# Nanobody design against a Pseudonocardiaceae recombinase domain

The target was a resolvase/invertase-type recombinase catalytic domain-containing protein from Pseudonocardiaceae.

Target sequence: MSNLKPLAYGYLRLSPEIDDGTVRVIELKVKQHAEALGYEFATYFYEDGSGCFSAWNELLTEVQRADAHHVIVPSLDHLTSHPILRLSLLQRAQEAKVEVHELSDE

Starting nanobody, numbered sequentially along the chain: QVQLQESGGGLVQAGGSLRLSCAASGGTSRRLVRAWFRQAPGKAREFAAGISPFGSEIDYEDSVKGRFTISRDNAKNTMYLQMNSLKPEDTAVYYCAARKRKSVIGASEEELYDYWGKGTQVTVSS

Predicted starting complex, target first:
């Protein structure tokens, strides 16, 4: 079946301290942002803690499988707070033809 | 390690209702993708319903849509399956399952689940 809108995925890094209600608010904002950009929202990927990127790598695999090009994050800190690593991860996303969108501009 | 235990199974007449519970213990099991699978006599185990870590995404096998409702209470570390309008073909052992976090992609794929309960029998009589 064809998709009339491009797909978008959400990626959230969960700290151990974050409560479930806060996560649900963030989930809603991510989905609404994707829809406001004109995308059909597919699903969320969740990363647990810092220093782990297994969910990010699985997300990139799924994006390639689905021929999708859009990932929404609450902020780039959800990907990583380390500036050099962030550039490397964003370069990998660009090589996979994936644009990473934040909830807030800039 | 995560441990899962089902309860709430039993004998019910067609048209009736049952509510299954799946309590989880051990580890950080409160935020896993969770699912119910069922195995009818002489058949392969099949997906019935799945739920995302925070309950925002839910998937049902077509034959149970509209009759079954999956839910979770993370504060109690418990998942539920409300089964209404039961039919004899719903007779099965019902298993709860959980897998490590990531997404609900492949929620119907039993080989992707890391933790399983022992099952609870549901028998629906005519």
């Amino acid at each position: 079946m064809s998709n009339l809108k491009p797909l978008a995925y959400g990626y959230l890094r969960l700290s151990p301290e974050i409560d479930d209600g806060t996560v649900r608010v963030i989930e809603l904002k991510v989905k609404q942002h994707a829809e406001a950009l004109g995308y059909e929202f597919a699903t969320y990927f969740y990363e647990d803690g810092s220093g782990c990127f297994s969910a990010w790598n699985e997300l990139l695999t799924e994006v390639q499988r689905a021929d999708a090009h859009h990932v929404i994050v609450p902020s780039l800190d959800h990907l990583t707070s380390h500036p050099i690593l962030r550039l490397s991860l964003l370069q990998r996303a660009q090589e996979a033809k994936v644009e990473v969108h934040e909830l807030s501009d800039e | 390690q995560v441990q899962l235990q089902e309860s709430g199974g039993g004998l019910v007449q067609a048209g009736g209702s049952l509510r299954l519970s799946c309590a989880a213990s051990g580890g950080t099991s409160r935020r896993l993708v969770r699912a119910w699978f069922r195995q009818a006599p002489g058949k392969a185990r099949e997906f019935a319903a799945g739920i995302s870590p925070f309950g925002s995404e839910i998937d049902y096998e077509d034959s149970v849509k509209g009759r079954f409702t999956i839910s979770r209470d993370n504060a109690k570390n418990t998942m539920y399956l409300q089964m209404n309008s039961l039919k004899p073909e719903d007779t099965a052992v019902y298993y709860c399952a959980a897998r490590k976090r990531k997404s609900v992609i492949g929620a119907s794929e039993e080989e992707l689940y890391d933790y399983w309960g022992k099952g609870t029998q549901v028998t629906v009589s005519s």

All structures and outcomes described here were predicted by a model, and none was measured in an experiment.

## Round 1: K102->L and I105->L

The way I see it, K102->L with I105->L was a predicted gain for binding, and the pair became the current lead. In CDR3, K102 had made a backbone-to-backbone hydrogen bond with the target's Y46, whereas leucine rested against that tyrosine. L105 kept isoleucine's contacts with target T43, F45 and E62. Leucine may suit these aromatic surfaces, but neither substitution could be credited alone.

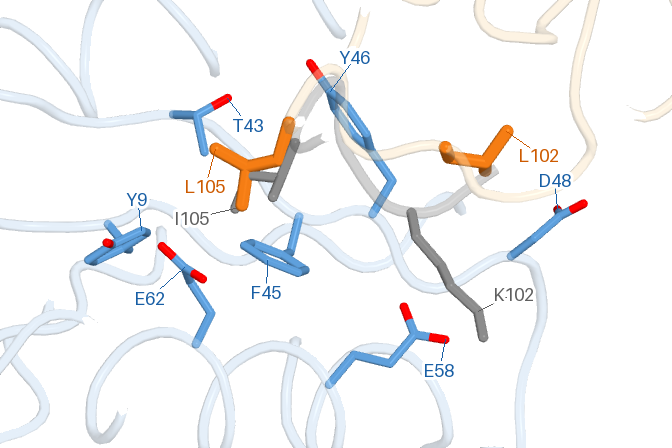
K102->L and I105->L near target T43, F45, Y46 and E62, with old side chains gray, new ones orange and target residues blue. Only one of the repeated predictions is pictured each time, with dashes for its possible hydrogen bonds; the text follows the consensus of the predictions, so the two can differ.

## Round 2: F54->E and L105->E

The F54->E and L105->E changes seemed to hurt predicted binding badly, and the lead stood. F54, in CDR2, had nestled among target L14, D20, V23, R24, E27 and Y46, while L105 covered T43, F45 and E62. The variant could not be placed reliably. Both substitutions put negative charge where nonpolar side chains had met acidic neighbors, a plausible cause.

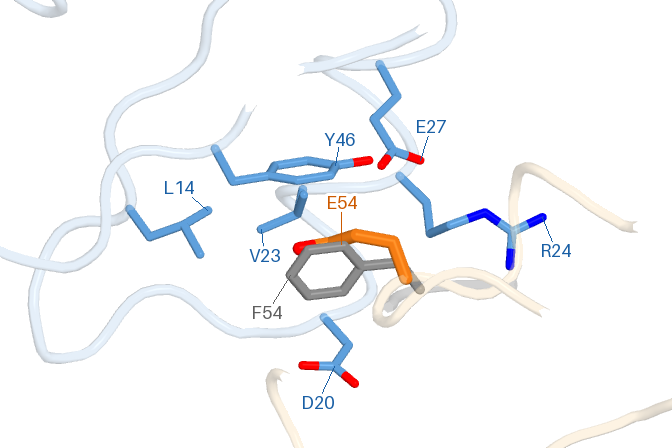
F54->E, laid onto the earlier design's pose, with target L14, D20, V23, R24, E27 and Y46.

## Round 3: S56->V and V104->P

Per the model, S56->V with V104->P probably impaired recognition of the target severely, so neither was kept. S56 in CDR2 had hydrogen-bonded to target E27, and V104 in CDR3 had grazed T43. No dependable binding arrangement emerged. Valine lacks serine's hydroxyl and proline restricts the backbone, so either could have been responsible.

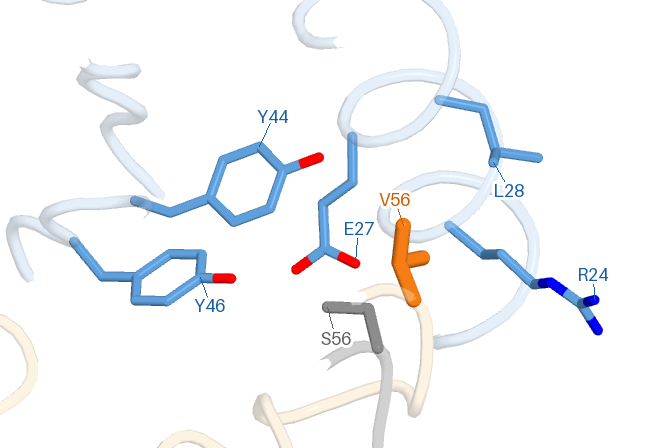
S56->V with target R24, E27, L28, Y44 and Y46.

## Round 4: V104->F

As I read the prediction, V104->F was a gain for binding, and it joined the current lead. Valine had only brushed target T43, and phenylalanine brushed T43 and Y44. Such light contact did not explain the improvement. The larger ring may have supported the shape of CDR3.

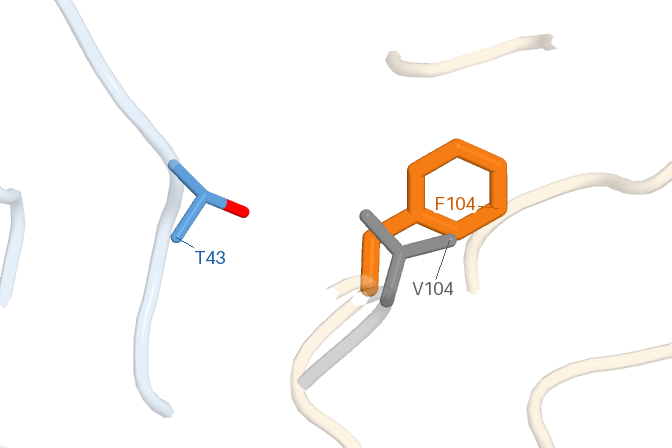
V104->F beside target T43.

## Round 5: L102->E

The L102->E change seemed to hurt in the prediction and was dropped. Glutamate lay against target Y46 as leucine had, so contact alone did not distinguish them. A carboxylate is probably a poorer partner for an aromatic face, particularly with the target's D48 in the vicinity.

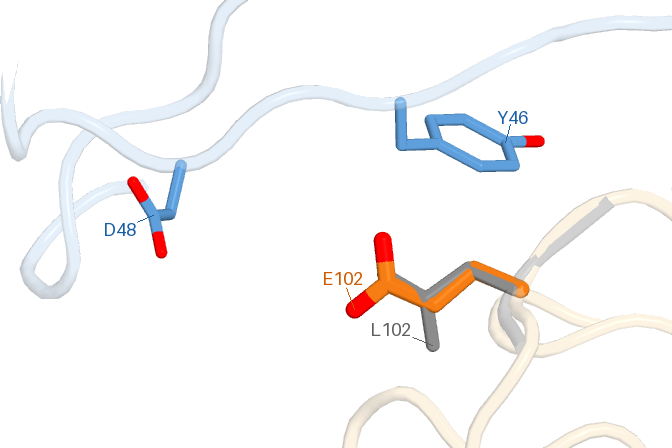
L102->E with target Y46 and D48.

## Round 6: R31->K and L105->D

Per the model, R31->K with L105->D probably weakened recognition greatly, and the lead was unchanged. R31 in CDR1 had hydrogen-bonded to the backbone of target I18 and formed a salt bridge with D20, but lysine held no stable contact. D105 exchanged leucine's packing for a negative charge close to target E62.

Elsewhere, the binder's F54 lost contact with E27 and its R101 lost a salt bridge with E58, while framework N74 settled against D20. Both the lost anchoring and the charge repulsion could have contributed.

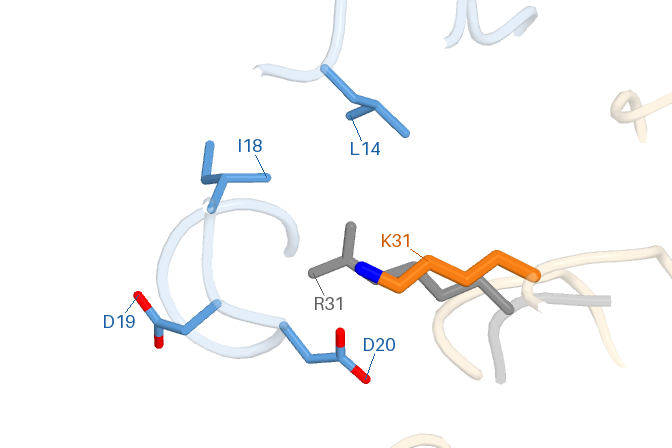
R31->K with target L14, I18, D19 and D20.

## Round 7: F54->Q and S103->D

To my eye, F54->Q with S103->D was a large predicted loss for binding, and it was set aside. F54 had sat among target L14, D20, V23, E27 and Y46, and S103 in CDR3 against F45. The model found no trustworthy placement for the variant. Removing one aromatic ring and putting a charge beside another were both plausible causes.

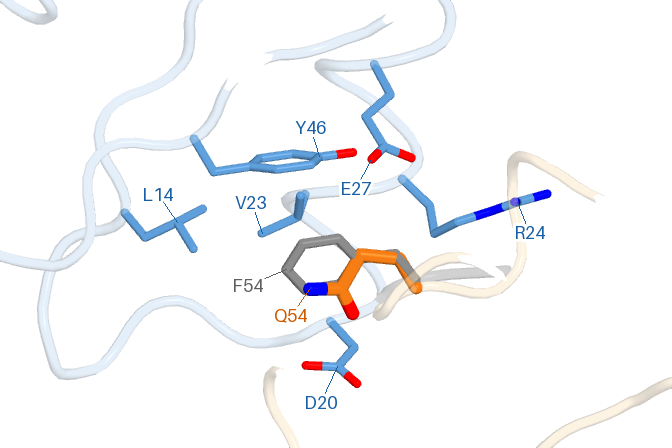
F54->Q, laid onto the earlier design's pose, with target L14, D20, V23, R24, E27 and Y46.

## Round 8: F54->G

The F54->G change seemed to do great harm to predicted binding and was not retained. Glycine only skimmed target V23, R24, E27 and Y46, and no longer reached L14 or D20. A new hydrogen bond from binder S29 to target D48 and packing of N74 against D20 did not compensate. This single substitution suggested that the ring at 54 filled an important space.

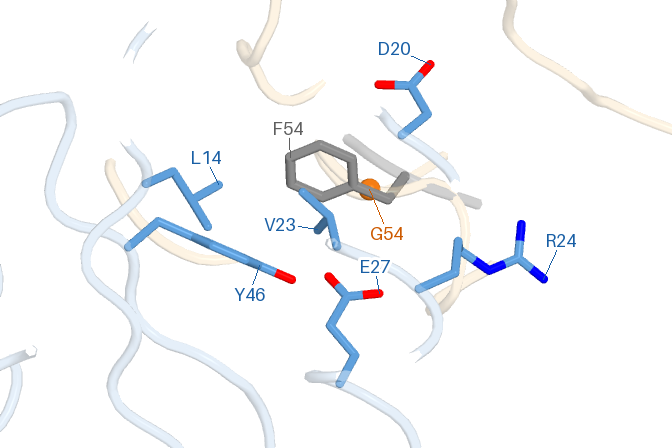
F54->G with target L14, D20, V23, R24, E27 and Y46.

## Round 9: L105->W

Per the model, L105->W probably impaired recognition sharply, so leucine stayed. Tryptophan lost leucine's contacts with target T43 and F45 and lay against E62 and R65. It was apparently too bulky for leucine's place, which suggested that hydrophobicity alone was not enough.

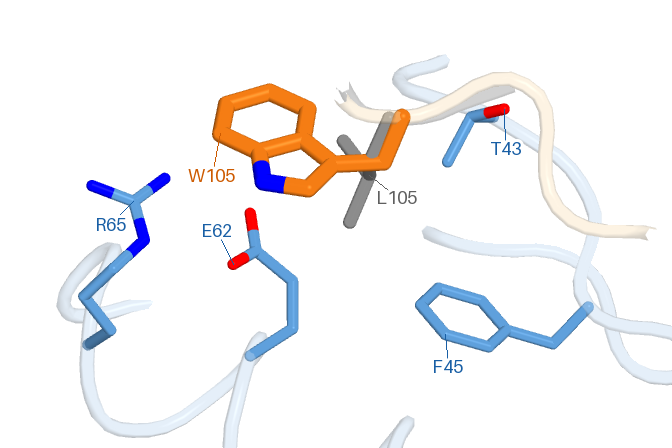
L105->W with target T43, F45, E62 and R65.

## Round 10: P53->Y and R101->K

The way I see it, P53->Y with R101->K was a predicted loss for binding, and the lead held. In CDR2, proline had leaned on target Y46, whereas tyrosine contacted and hydrogen-bonded to D20. The binder's N74 lost its own hydrogen bond to D20, although S103 gained one to the backbone of target Y44. In CDR3, K101 preserved the salt bridge with E58. The rearrangement around D20 was the more visible change, but its effect was not isolated.

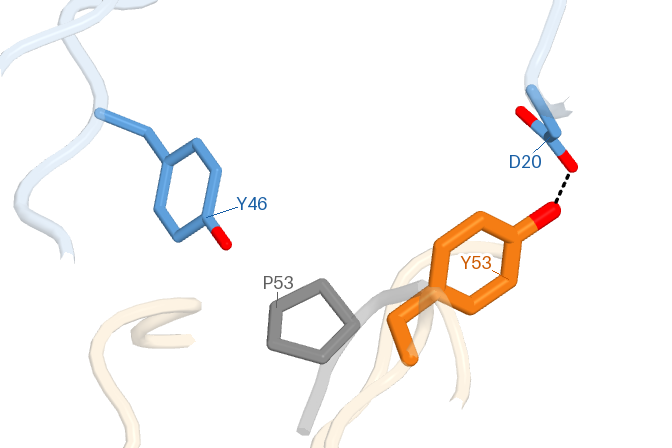
P53->Y with target D20 and Y46.

## Round 11: F54->R

The F54->R change seemed to hurt considerably in the model and was discarded. Arginine contacted target D20, V23, R24 and Y46, adding a salt bridge with E27 and a hydrogen bond to Y46. Binder S103 also gained a hydrogen bond to the Y44 backbone.

However, position 54 no longer reached L14, binder R31 lost its salt bridge with D20, and P53 left Y46. The new polar bonds apparently could not replace the ring's fit and the neighboring contacts.

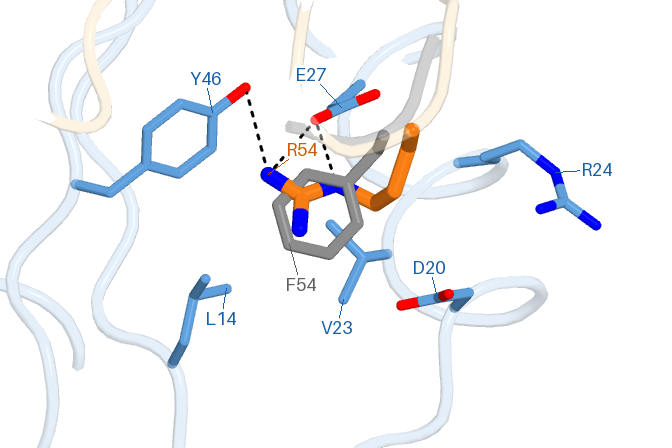
F54->R with target L14, D20, V23, R24, E27 and Y46.

## Round 12: F104->T

Per the model, F104->T probably damaged recognition severely, so phenylalanine remained. Threonine made a hydrogen bond to target T43, where the ring had only grazed T43 and Y44. The contacts did not account for the decline. Together with round 4, it hinted that nonpolar bulk here mattered to the loop itself.

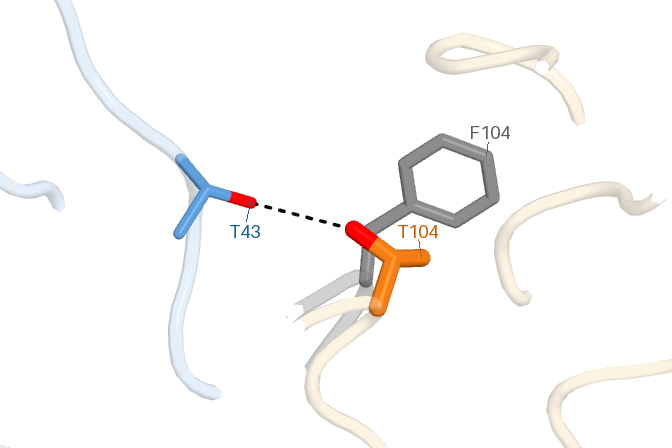
F104->T beside target T43.

## Round 13: R31->K and F54->Q

By my reading, R31->K with F54->Q was a major predicted loss for binding, and neither was adopted. Lysine again failed to keep arginine's bonds to target I18 and D20. Glutamine contacted V23 and E27 and made a backbone hydrogen bond to R24, but gave up L14, D20 and Y46. Adjacent parts of the interface seemed to loosen together, leaving each substitution's share unknown.

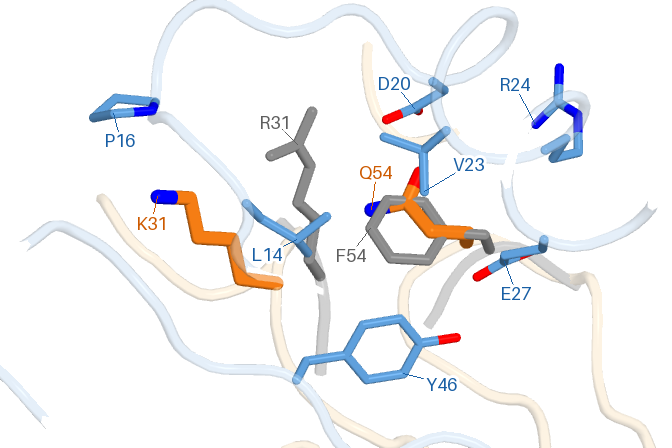
R31->K and F54->Q with target L14, P16, D20, V23, R24, E27 and Y46.

## Round 14: L105->T

The L105->T change seemed to hurt predicted binding and was not carried forward. Threonine faced the same target residues as leucine, T43, F45 and E62, but only just reached them. The shorter, more polar side chain probably underfilled a site that tryptophan had overfilled.

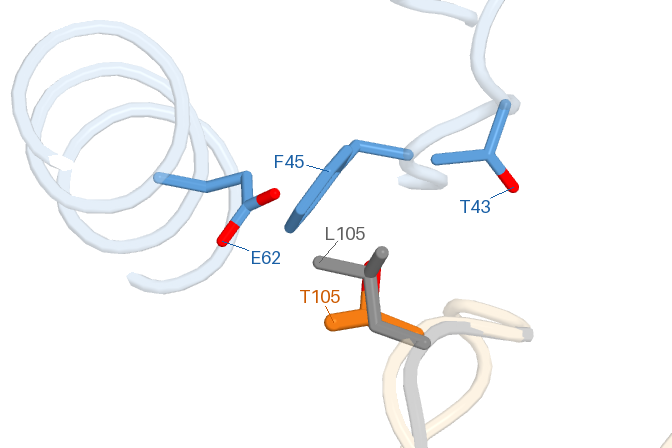
L105->T with target T43, F45 and E62.

## Round 15: L102->I and L105->P

Per the model, L102->I with L105->P probably impaired recognition heavily, and both leucines stayed. I102 merely brushed target Y44 and Y46, where leucine had rested firmly on Y46. P105 kept T43 but lost F45 and E62, and binder R101 lost its salt bridge with E58. Branching near the backbone at 102, proline's rigidity at 105, or both may have distorted CDR3.

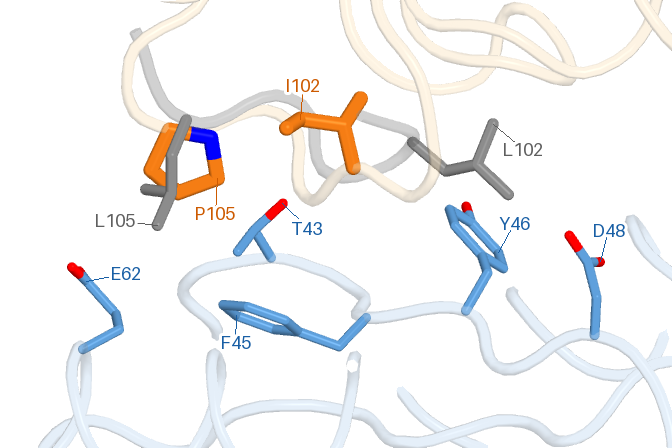
L102->I and L105->P with target T43, F45, Y46, D48 and E62.

## Round 16: G55->Y and S56->V

As I see it, G55->Y with S56->V was a steep predicted loss for binding, and the lead stood. G55 in CDR2 had made no consistent target contact, whereas tyrosine lay against R24. V56 traded serine's hydrogen bond to E27 for packing against R24, E27 and L28. Binder P53 lost target Y46, while S103 gained a hydrogen bond to the Y44 backbone. The added packing may not have repaid the loss of the hydroxyl or of glycine's backbone freedom.

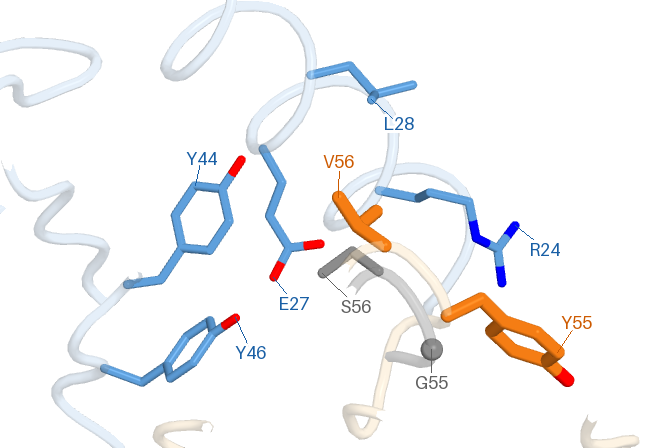
G55->Y and S56->V with target R24, E27, L28, Y44 and Y46.

## Round 17: L102->M

The L102->M change seemed to do essentially nothing to predicted binding, so leucine was retained. Methionine rested on target Y46 as leucine had, and binder P53 lost its contact with Y46 without evident cost. Either flexible, nonpolar side chain appeared adequate here.

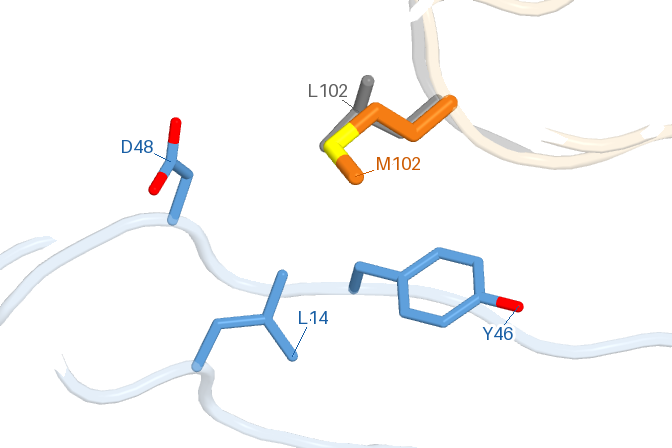
L102->M with target L14, Y46 and D48.

## What the predictions favored

The best design was the lead from round 4, carrying K102->L, V104->F and I105->L. It was predicted to bind far better than the starting nanobody, with a confidently modelled interface.

Final sequence: QVQLQESGGGLVQAGGSLRLSCAASGGTSRRLVRAWFRQAPGKAREFAAGISPFGSEIDYEDSVKGRFTISRDNAKNTMYLQMNSLKPEDTAVYYCAARKRLSFLGASEEELYDYWGKGTQVTVSS

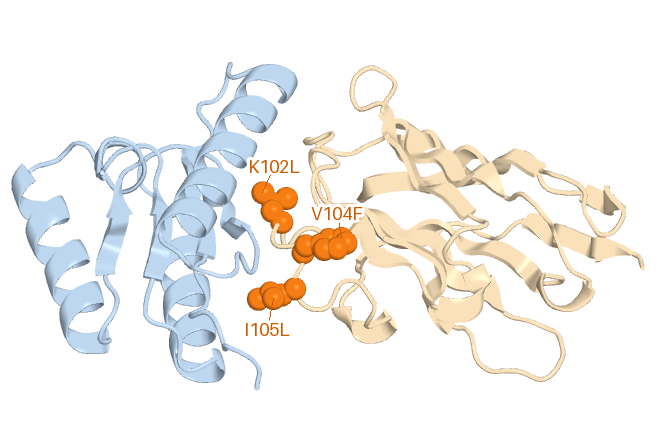
The whole final complex, with the target pale blue, the binder pale orange and side chains that differ from the start as orange spheres.

The predictions favored phenylalanine at binder position 54, set among target L14, D20, V23, E27 and Y46. Along the target strand carrying F45 and Y46, they favored leucine or methionine at 102, against Y46, and leucine at 105, against T43, F45 and E62. Binder P53 and S103 also lay against this strand. Phenylalanine was preferred at 104, although its light contacts did not show why.

Polar contacts surrounded this core. Binder R31 bonded to target I18 and D20, N74 to D20, S56 to E27, E57 to T43, and R101 to E58. Keeping them was the cautious reading, since none of these residues was changed alone.

The predictions argued against removing the ring at 54 or 104, placing acidic residues at 102 or 105, and making 105 much larger or smaller. Prolines introduced into CDR3 were also suspect, though they appeared only in pairs of substitutions. Above all, the model favored well-fitted nonpolar side chains at the core, even over replacements that added a hydrogen bond or salt bridge.